How can a nanobody grip a surface that mixes exposed aromatic rings, small helix residues and charges of both signs? That is the problem posed by this site on a bacterial flavin reductase like domain-containing protein, where covering nonpolar patches must be reconciled with finding partners for polar groups. All structures and binding effects here come from computed predictions, not measurements.

The target sequence is: MDHATTYLTKVDINSLQFNPCIEIGRNWMLITGGSPDAWNTMTASWGGMGHLWNKDVCFIFVRRNRHTWKFIQEGELFALSFFDASWKKALAYCGSVSGRDVDKTVETGLQPLALPGGSVTFRQARLVVECRKLYTGQIAPEGFLDPSLLDFYPEKQWHDMYVGEIIGLFSGRTE

The starting nanobody is: QVQLVESGGGLVQPGRSLRLSCAASGYIFEGALLAWYRQAPGKQRELVASIYDETFINYADSVKGRFTISRDNGKNTVYLQMNSLKPEDTAVYYCNVGLEEYWGQGTQVTVSS

Co-folded model of the target and the binder:
């Protein structure tokens, strides 16, 4: 597996222009768990970025029935990868199939790269956020103040929540 | 508030066809990843078909060649044409906005002689 620093440039969070509502909710992202020798990825449109415990953090939400869940749960790291619009069909593909059943890189042409912290991203990513897990929780049924949101959980398949400290931020190169 | 409403289910004999429809209110389907799932009693909900646009469509192996997913963005509606139905296709069928995880209430399809 090639190293991310060959194709991606480390950037400062203070220079980041990033609207999580658009980038996650409209443009989607890949959440990747595991390490270069054993990893898995999935498409997500739920998440966030913020500041908590005096750290810059990301929030991710993962159902336990996703194949990627075990890679995120068992590892120390996860990576968020964002793409321009030309890769939206690849993200739709990754959101439609399980990495248990197919090799998503073969089907999409995404090329995996090893990140400096030991996680995995893709050569084609426009923006990459490498995170170290700080906290795990769950969207618990007792927490719903708006009961209409329970409609997202018809089989009580609650999301696990992970909070990750941003340990690296990388931008795609223009060439 | 987002609402997805499925219709077109029913009781049919093996080998017959049904067409399912799902209309949305409070959510615009254009640009979304849309899917049909099904759940038989005692089983997990499984993906049947998904569609992003006319060039990206995916089917479960068990329905490939028999079922066709399509969308009409002008009517804010997604369809599932189900041909050559088998008893194994008996399930509640759910419309889904894949990554937003909105779900309909479901429509029952029963294939029995």
């Amino acid at each position: 597996m090639d190293h991310a620093t060959t194709y991606l440039t480390k950037v400062d969070i203070n220079s980041l222009q990033f609207n999580p509502c658009i980038e996650i909710g409209r443009n989607w992202m890949l959440i990747t768990g595991g390490s270069p020798d054993a990893w898995n990825t999935m498409t997500a449109s739920w998440g966030g970025m913020g500041h908590l415990w005096n750290k810059d953090v990301c929030f991710i939400f993962v159902r336990r029935n996703r194949h990627t869940w075990k890679f995120i749960q068992e590892g120390e790291l996860f990576a968020l990868s964002f793409f321009d619009a030309s890769w939206k069909k690849a993200l739709a593909y990754c959101g439609s199939v399980s990495g248990r059943d197919v090799d998503k890189t073969v089907e999409t042409g995404l090329q995996p790269l090893a990140l400096p912290g030991g996680s995995v991203t893709f050569r084609q990513a426009r923006l990459v956020v490498e995170c170290r897990k700080l906290y795990t929780g769950q969207i618990a049924p007792e927490g719903f103040l708006d009961p209409s949101l329970l409609d997202f959980y018809p089989e009580k398949q609650w999301h696990d929540m992970y909070v990750g400290e941003i340990i690296g931020l990388f931008s795609g190169r223009t060439e | 508030q987002v609402q997805l409403v499925e219709s077109g289910g029913g009781l049919v004999q093996p080998g017959r066809s049904l067409r399912l429809s799902c209309a949305a209110s409070g959510y615009i389907f254009e640009g979304a990843l849309l899917a049909w799932y099904r759940q038989a009693p005692g089983k997990q909900r499984e993906l049947v078909a998904s569609i992003y646009d006319e060039t990206f469509i995916n089917y479960a192996d068990s329905v490939k060649g028999r079922f066709t997913i399509s969308r009409d963005n002008g009517k804010n509606t997604v369809y599932l044409q189900m041909n050559s139905l088998k008893p194994e296709d008996t399930a509640v069928y759910y419309c889904n906005v894949g990554l937003e995880e909105y779900w309909g209430q479901g429509t029952q399809v029963t294939v029995s002689s």

Numbering runs sequentially along each chain, without an antibody scheme. Each candidate is compared with the parent sequence, the best design up to that point.

Does changing the binder's Gly31 to Leu and Asp53 to Ala cost any binding, when the glycine in CDR1 grazes target Trp28 and the aspartate in CDR2 forms a salt bridge with target Lys89? Yes, much of the predicted binding is lost, and no reliable pose emerges. Crowding by leucine or loss of the charge pair could be responsible.

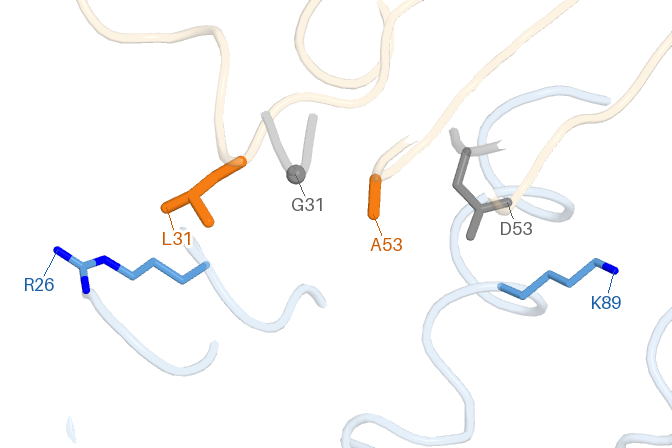
Gly31 to Leu and Asp53 to Ala near target Arg26 and Lys89, with old side chains gray, new ones orange and target residues blue. Only one of the repeated predictions is pictured each time, with dashes for its possible hydrogen bonds; the text follows the consensus of the predictions, so the two can differ.

Binder Leu33 lightly brushes target Trp28, Ala92, Gly95 and Ser96, while Tyr52 rests against target Trp28, Lys88, Lys89 and Ala92. Are Leu33 to Ile and Tyr52 to Asp predicted to strengthen or weaken binding? To weaken it greatly, leaving no dependable pose. A small carboxylate probably cannot cover this largely nonpolar patch, though isoleucine may share the blame.

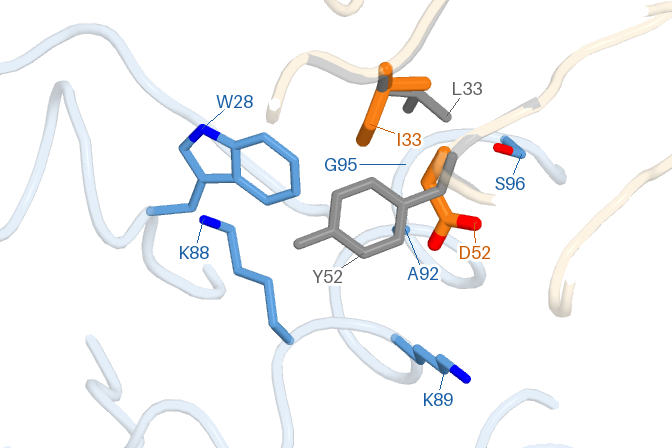
Leu33 to Ile and Tyr52 to Asp, overlaid on the parent pose with target Trp28, Lys88, Lys89, Ala92, Gly95 and Ser96.

Keep, cut or indifferent: Phe56 to Tyr, where CDR2 lies against target Ala92, Tyr93 and Ser96, with Tyr102 to Asp, where CDR3 meets target Phe152? Cut; predicted binding worsens sharply and the pose is unresolved. Both make a packing residue more polar, which may suit these surfaces poorly.

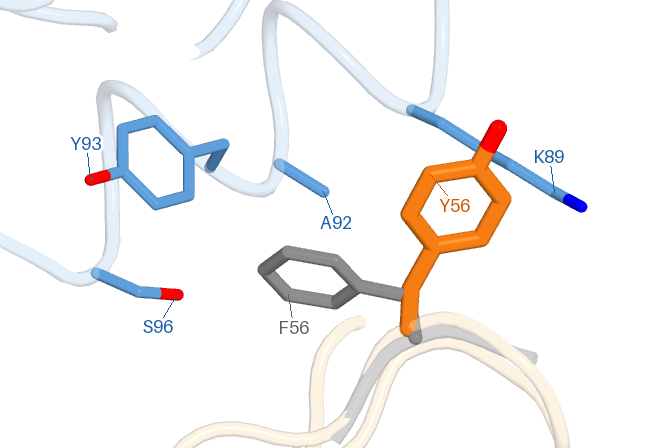
Phe56 to Tyr, overlaid on the parent pose with target Lys89, Ala92, Tyr93 and Ser96.

Binder Glu101 leans on target Trp46, pairs with Arg63 and hydrogen-bonds to His159, and its neighbor Tyr102 touches target Phe152. Do Glu101 to Met and Tyr102 to Met hurt? Yes, predicted binding falls. The methionines lie against Arg63 and Phe152 respectively, but the pose shifts and the framework loses its hydrogen bond to target Glu155. Packing alone apparently fails to replace the polar bonds.

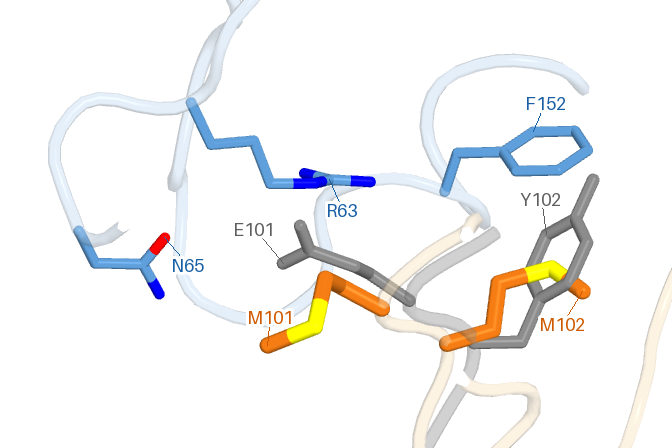
Glu101 to Met and Tyr102 to Met by target Arg63, Asn65 and Phe152, with the parent overlaid on the new pose.

True or false: Tyr52 to Pro and Tyr102 to Leu, replacing the rings against target Trp28, Lys88, Lys89, Ala92 and Phe152, would cost binding? False; predicted binding is about level, and the parent stays. Proline still meets Trp28, Lys88 and Ala92, while leucine only skims target Asp151. The binder shifts, losing its salt bridge to Lys89 but bringing its Val2 to Asp151 and Tyr27 to Phe152, which may compensate.

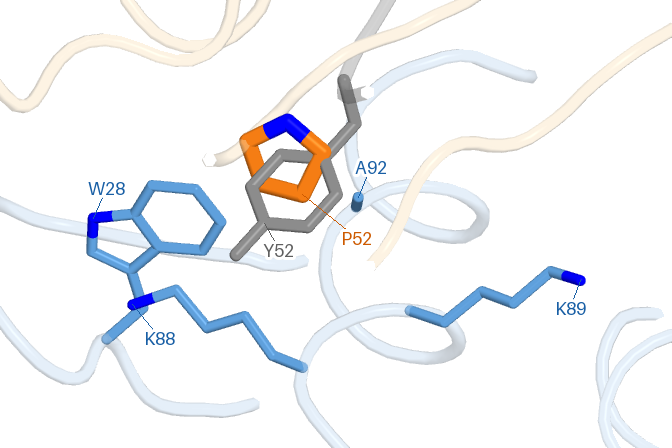
Tyr52 to Pro beside target Trp28, Lys88, Lys89 and Ala92.

Is there a cost to Thr55 to Gln and Glu101 to Met, given threonine's hydrogen bond to target Lys89 and glutamate's contacts with target Trp46, Arg63 and His159? Yes, predicted binding drops. Glutamine preserves the hydrogen bond, while methionine touches Trp46 and Phe152 but abandons Arg63 and His159. Position 101 is therefore the likelier culprit.

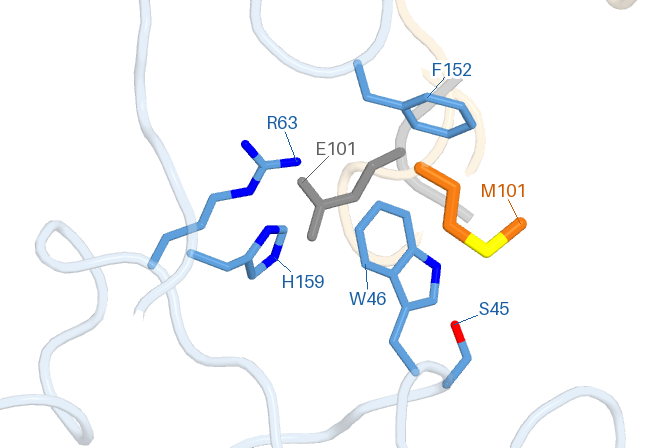
Glu101 to Met among target Ser45, Trp46, Arg63, Phe152 and His159.

Is Thr55 to Asp alone, replacing that hydrogen-bond partner of target Lys89, predicted to strengthen or weaken binding? To weaken it. Aspartate makes no lasting contact, and framework Arg45 stops packing against target Glu155. An opposite charge near a lysine does not guarantee a salt bridge.

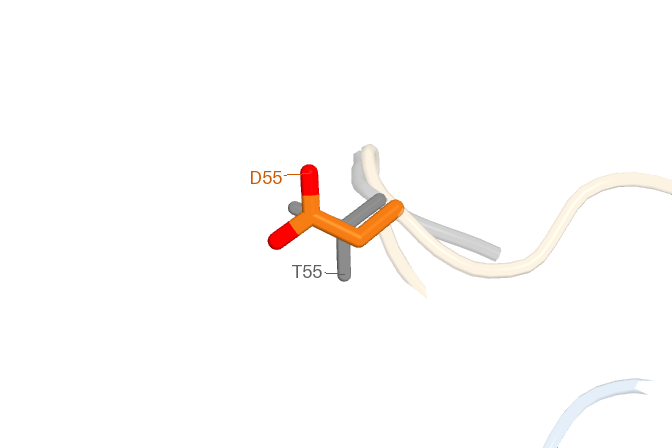
Thr55 to Asp, with the parent overlaid on the new pose and no target residue close enough to draw.

What is the call on Gly98 to Ile, at a CDR3 position with no stable target contact? Keep; predicted binding improves, and this becomes the parent sequence. Isoleucine reaches target Ser96, although framework Gln39 loses its hydrogen bond to target Glu155. The branched side chain probably fills empty space and may also stiffen the loop.

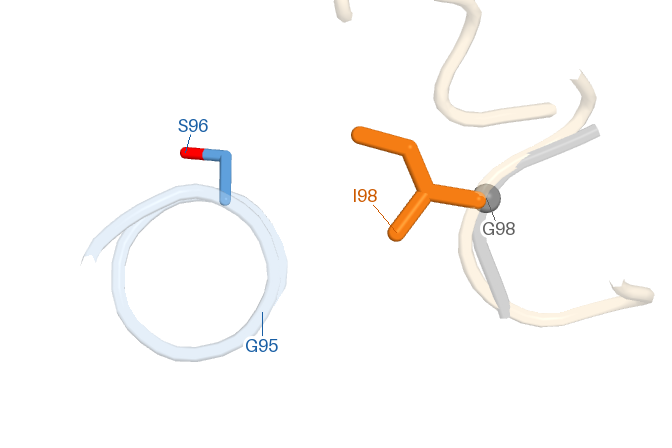
Gly98 to Ile beside target Gly95 and Ser96.

Do Ser50 to Asn and Glu101 to Tyr hurt, when the serine now just brushes target Ser96 and the glutamate engages target Trp46 and Arg63? No, predicted binding is essentially unchanged, so neither is adopted. Asparagine remains marginal, while tyrosine spreads across target Trp46, Arg63, Phe152 and His159. That broad contact may offset the lost salt bridge and the packing lost by binder Tyr52 and Ile98.

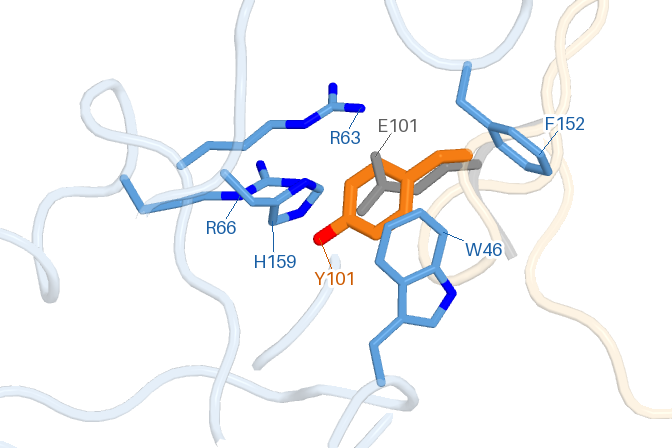
Glu101 to Tyr among target Trp46, Arg63, Arg66, Phe152 and His159.

True or false: Tyr52 to Val, at the position covering target Trp28, Lys88, Lys89 and Ala92, would cost binding? True, and the predicted loss is large. Valine holds no steady contact, and framework packing against target Pro154 and Glu155 also disappears. Since proline kept most of the local contacts in a shifted pose, shape seems to matter beyond size or hydrophobicity.

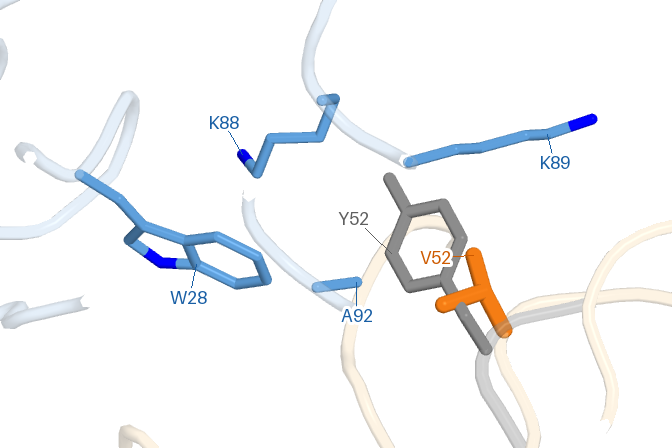
Tyr52 to Val with target Trp28, Lys88, Lys89 and Ala92.

Does Tyr52 to Gln with Asp53 to Lys cost anything, replacing that same ring and the acid paired with target Lys89? Yes, predicted binding falls steeply, with no trustworthy pose. Glutamine may cover the patch poorly and the new lysine may repel Lys89, but their effects cannot be separated.

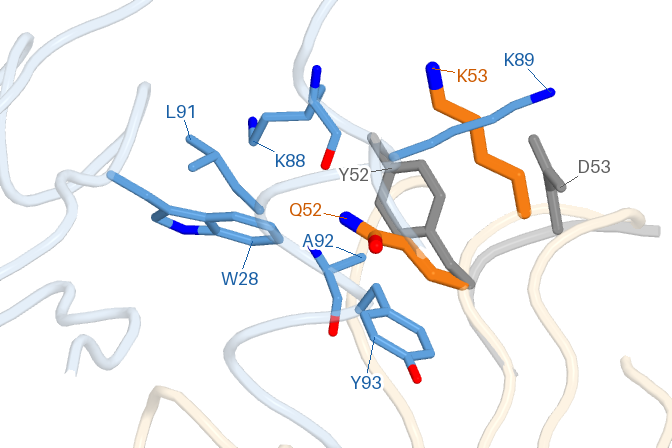
Tyr52 to Gln and Asp53 to Lys, overlaid on the parent pose with target Trp28, Lys88, Lys89, Leu91, Ala92 and Tyr93.

In CDR2, Thr55 hydrogen-bonds to target Lys89 and Asn58 grazes target Ser96 and Val97. Are Thr55 to Asp and Asn58 to Tyr predicted to strengthen or weaken binding? To strengthen it, and both enter the parent sequence. Tyrosine settles against target Tyr93 and Val97, and binder Leu47 and Ser50 engage Ser96. Aspartate only skims Lys89, which loses its contacts with binder Tyr52 and Asp53. Because Asp55 alone was unfavorable in an earlier parent, tyrosine probably drives the gain, though it is never tested alone.

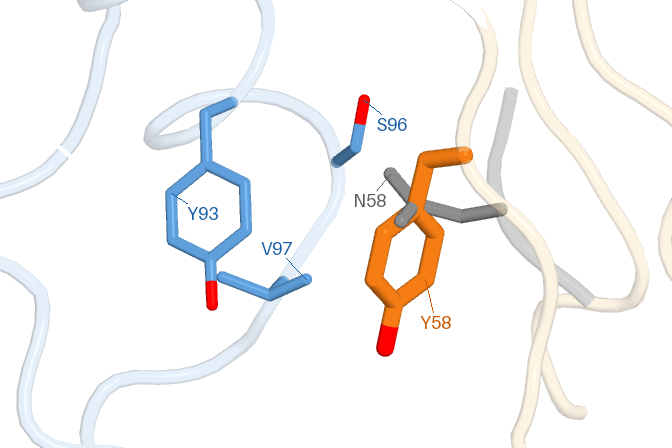
Asn58 to Tyr beside target Tyr93, Ser96 and Val97.

Keep, cut or indifferent: Tyr58 to Met, against target Tyr93 and Val97, with Glu101 to Asp, against target Trp46, Arg63 and His159? Cut; predicted binding worsens. Methionine retains both neighbors, and aspartate keeps Trp46 and the Arg63 salt bridge while adding Phe152. Binder Asp53 regains Lys89, but the His159 hydrogen bond and binder Leu47's contact with Ser96 vanish. Shorter reach or loss of the ring could explain the decline.

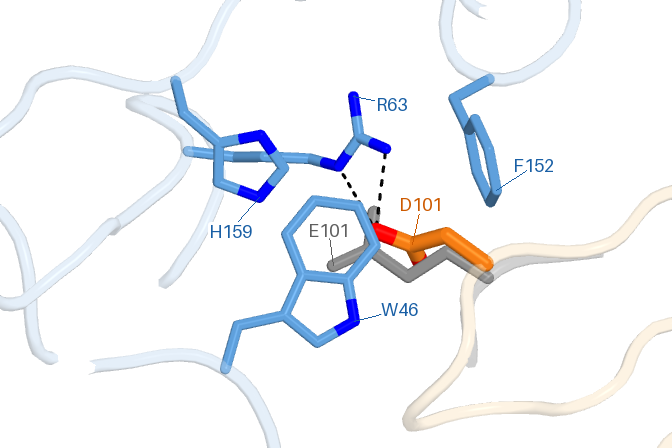
Glu101 to Asp among target Trp46, Arg63, Phe152 and His159.

Does Glu100 to Gly hurt, removing a CDR3 side chain at a position that hydrogen-bonds to target Ser45? Yes, predicted binding suffers. Glycine hardly reaches target Trp46 and Phe152, and binder Leu99's new packing against Ser45 does not make up the difference. The missing bond and a looser loop are both plausible causes.

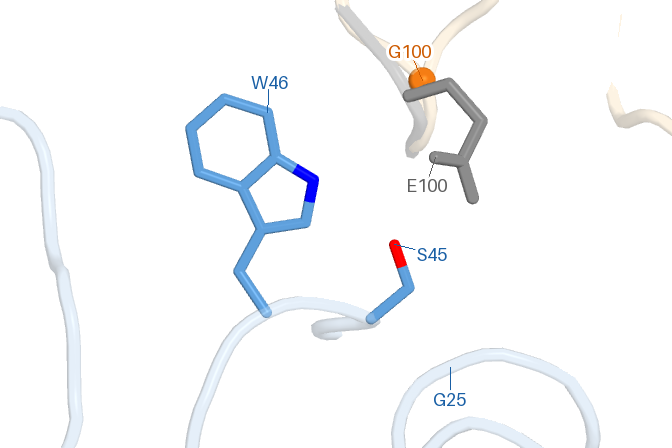
Glu100 to Gly near target Gly25, Ser45 and Trp46.

True or false: Ala32 to Ser in CDR1 and Glu54 to Asp in CDR2, where neither residue steadily touches the target, would cost binding? False; predicted binding improves, and both are kept. Neither new residue makes a lasting contact either, so contacts do not explain the gain.

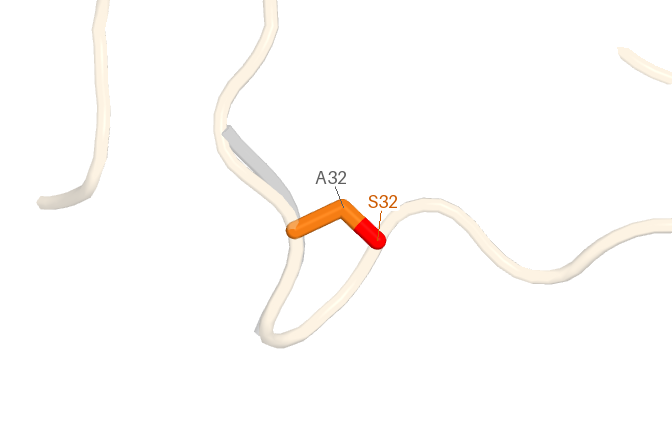
Ala32 to Ser, with no target residue close enough to draw.

That candidate is the best overall, carrying Ser32, Asp54, Asp55, Tyr58 and Ile98. It has a confidently modelled interface and far better predicted binding than the starting nanobody.

Its sequence is: QVQLVESGGGLVQPGRSLRLSCAASGYIFEGSLLAWYRQAPGKQRELVASIYDDDFIYYADSVKGRFTISRDNGKNTVYLQMNSLKPEDTAVYYCNVILEEYWGQGTQVTVSS

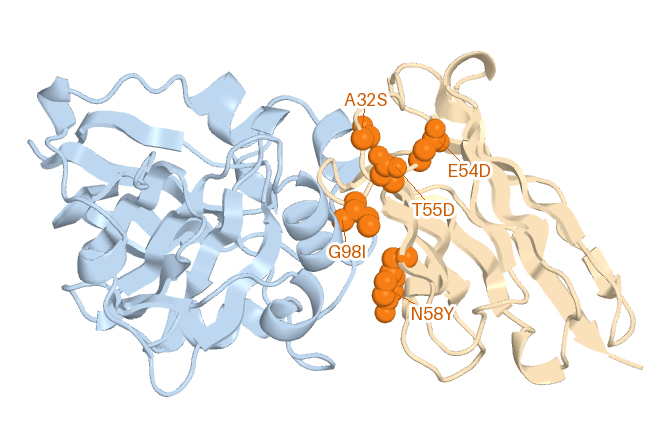
The final complex, with the target pale blue, the binder pale orange and side chains differing from the start shown as orange spheres.

What does this target want from a binder? The predictions favor aromatic cover along its helical face: binder Tyr52 over target Trp28, Lys88 and Ala92, Phe56 over Ala92 and Tyr93, and Tyr58 over Tyr93 and Val97. Binder Leu33, Leu47 and Ser50 complete the contacts around target Gly95 and Ser96. Isoleucine is favored over glycine at binder position 98, although its Ser96 contact is not evident in the final model.

In CDR3, the models favor Leu99 against target Trp28 and Thr43 with a backbone bond to Ser45, glutamate over glycine at 100, and Tyr102 against target Phe152. Position 101 seems to suit a glutamate that reaches target Arg63, or possibly a broad tyrosine ring. Framework Arg45 adds a salt bridge to target Glu155.

The predictions argue against valine at binder position 52 and, less firmly because they came paired with other substitutions, polar replacements there, methionine or aspartate at 101, and loss of the acid at 53. They give little support to adding a charge merely because an opposite one lies nearby.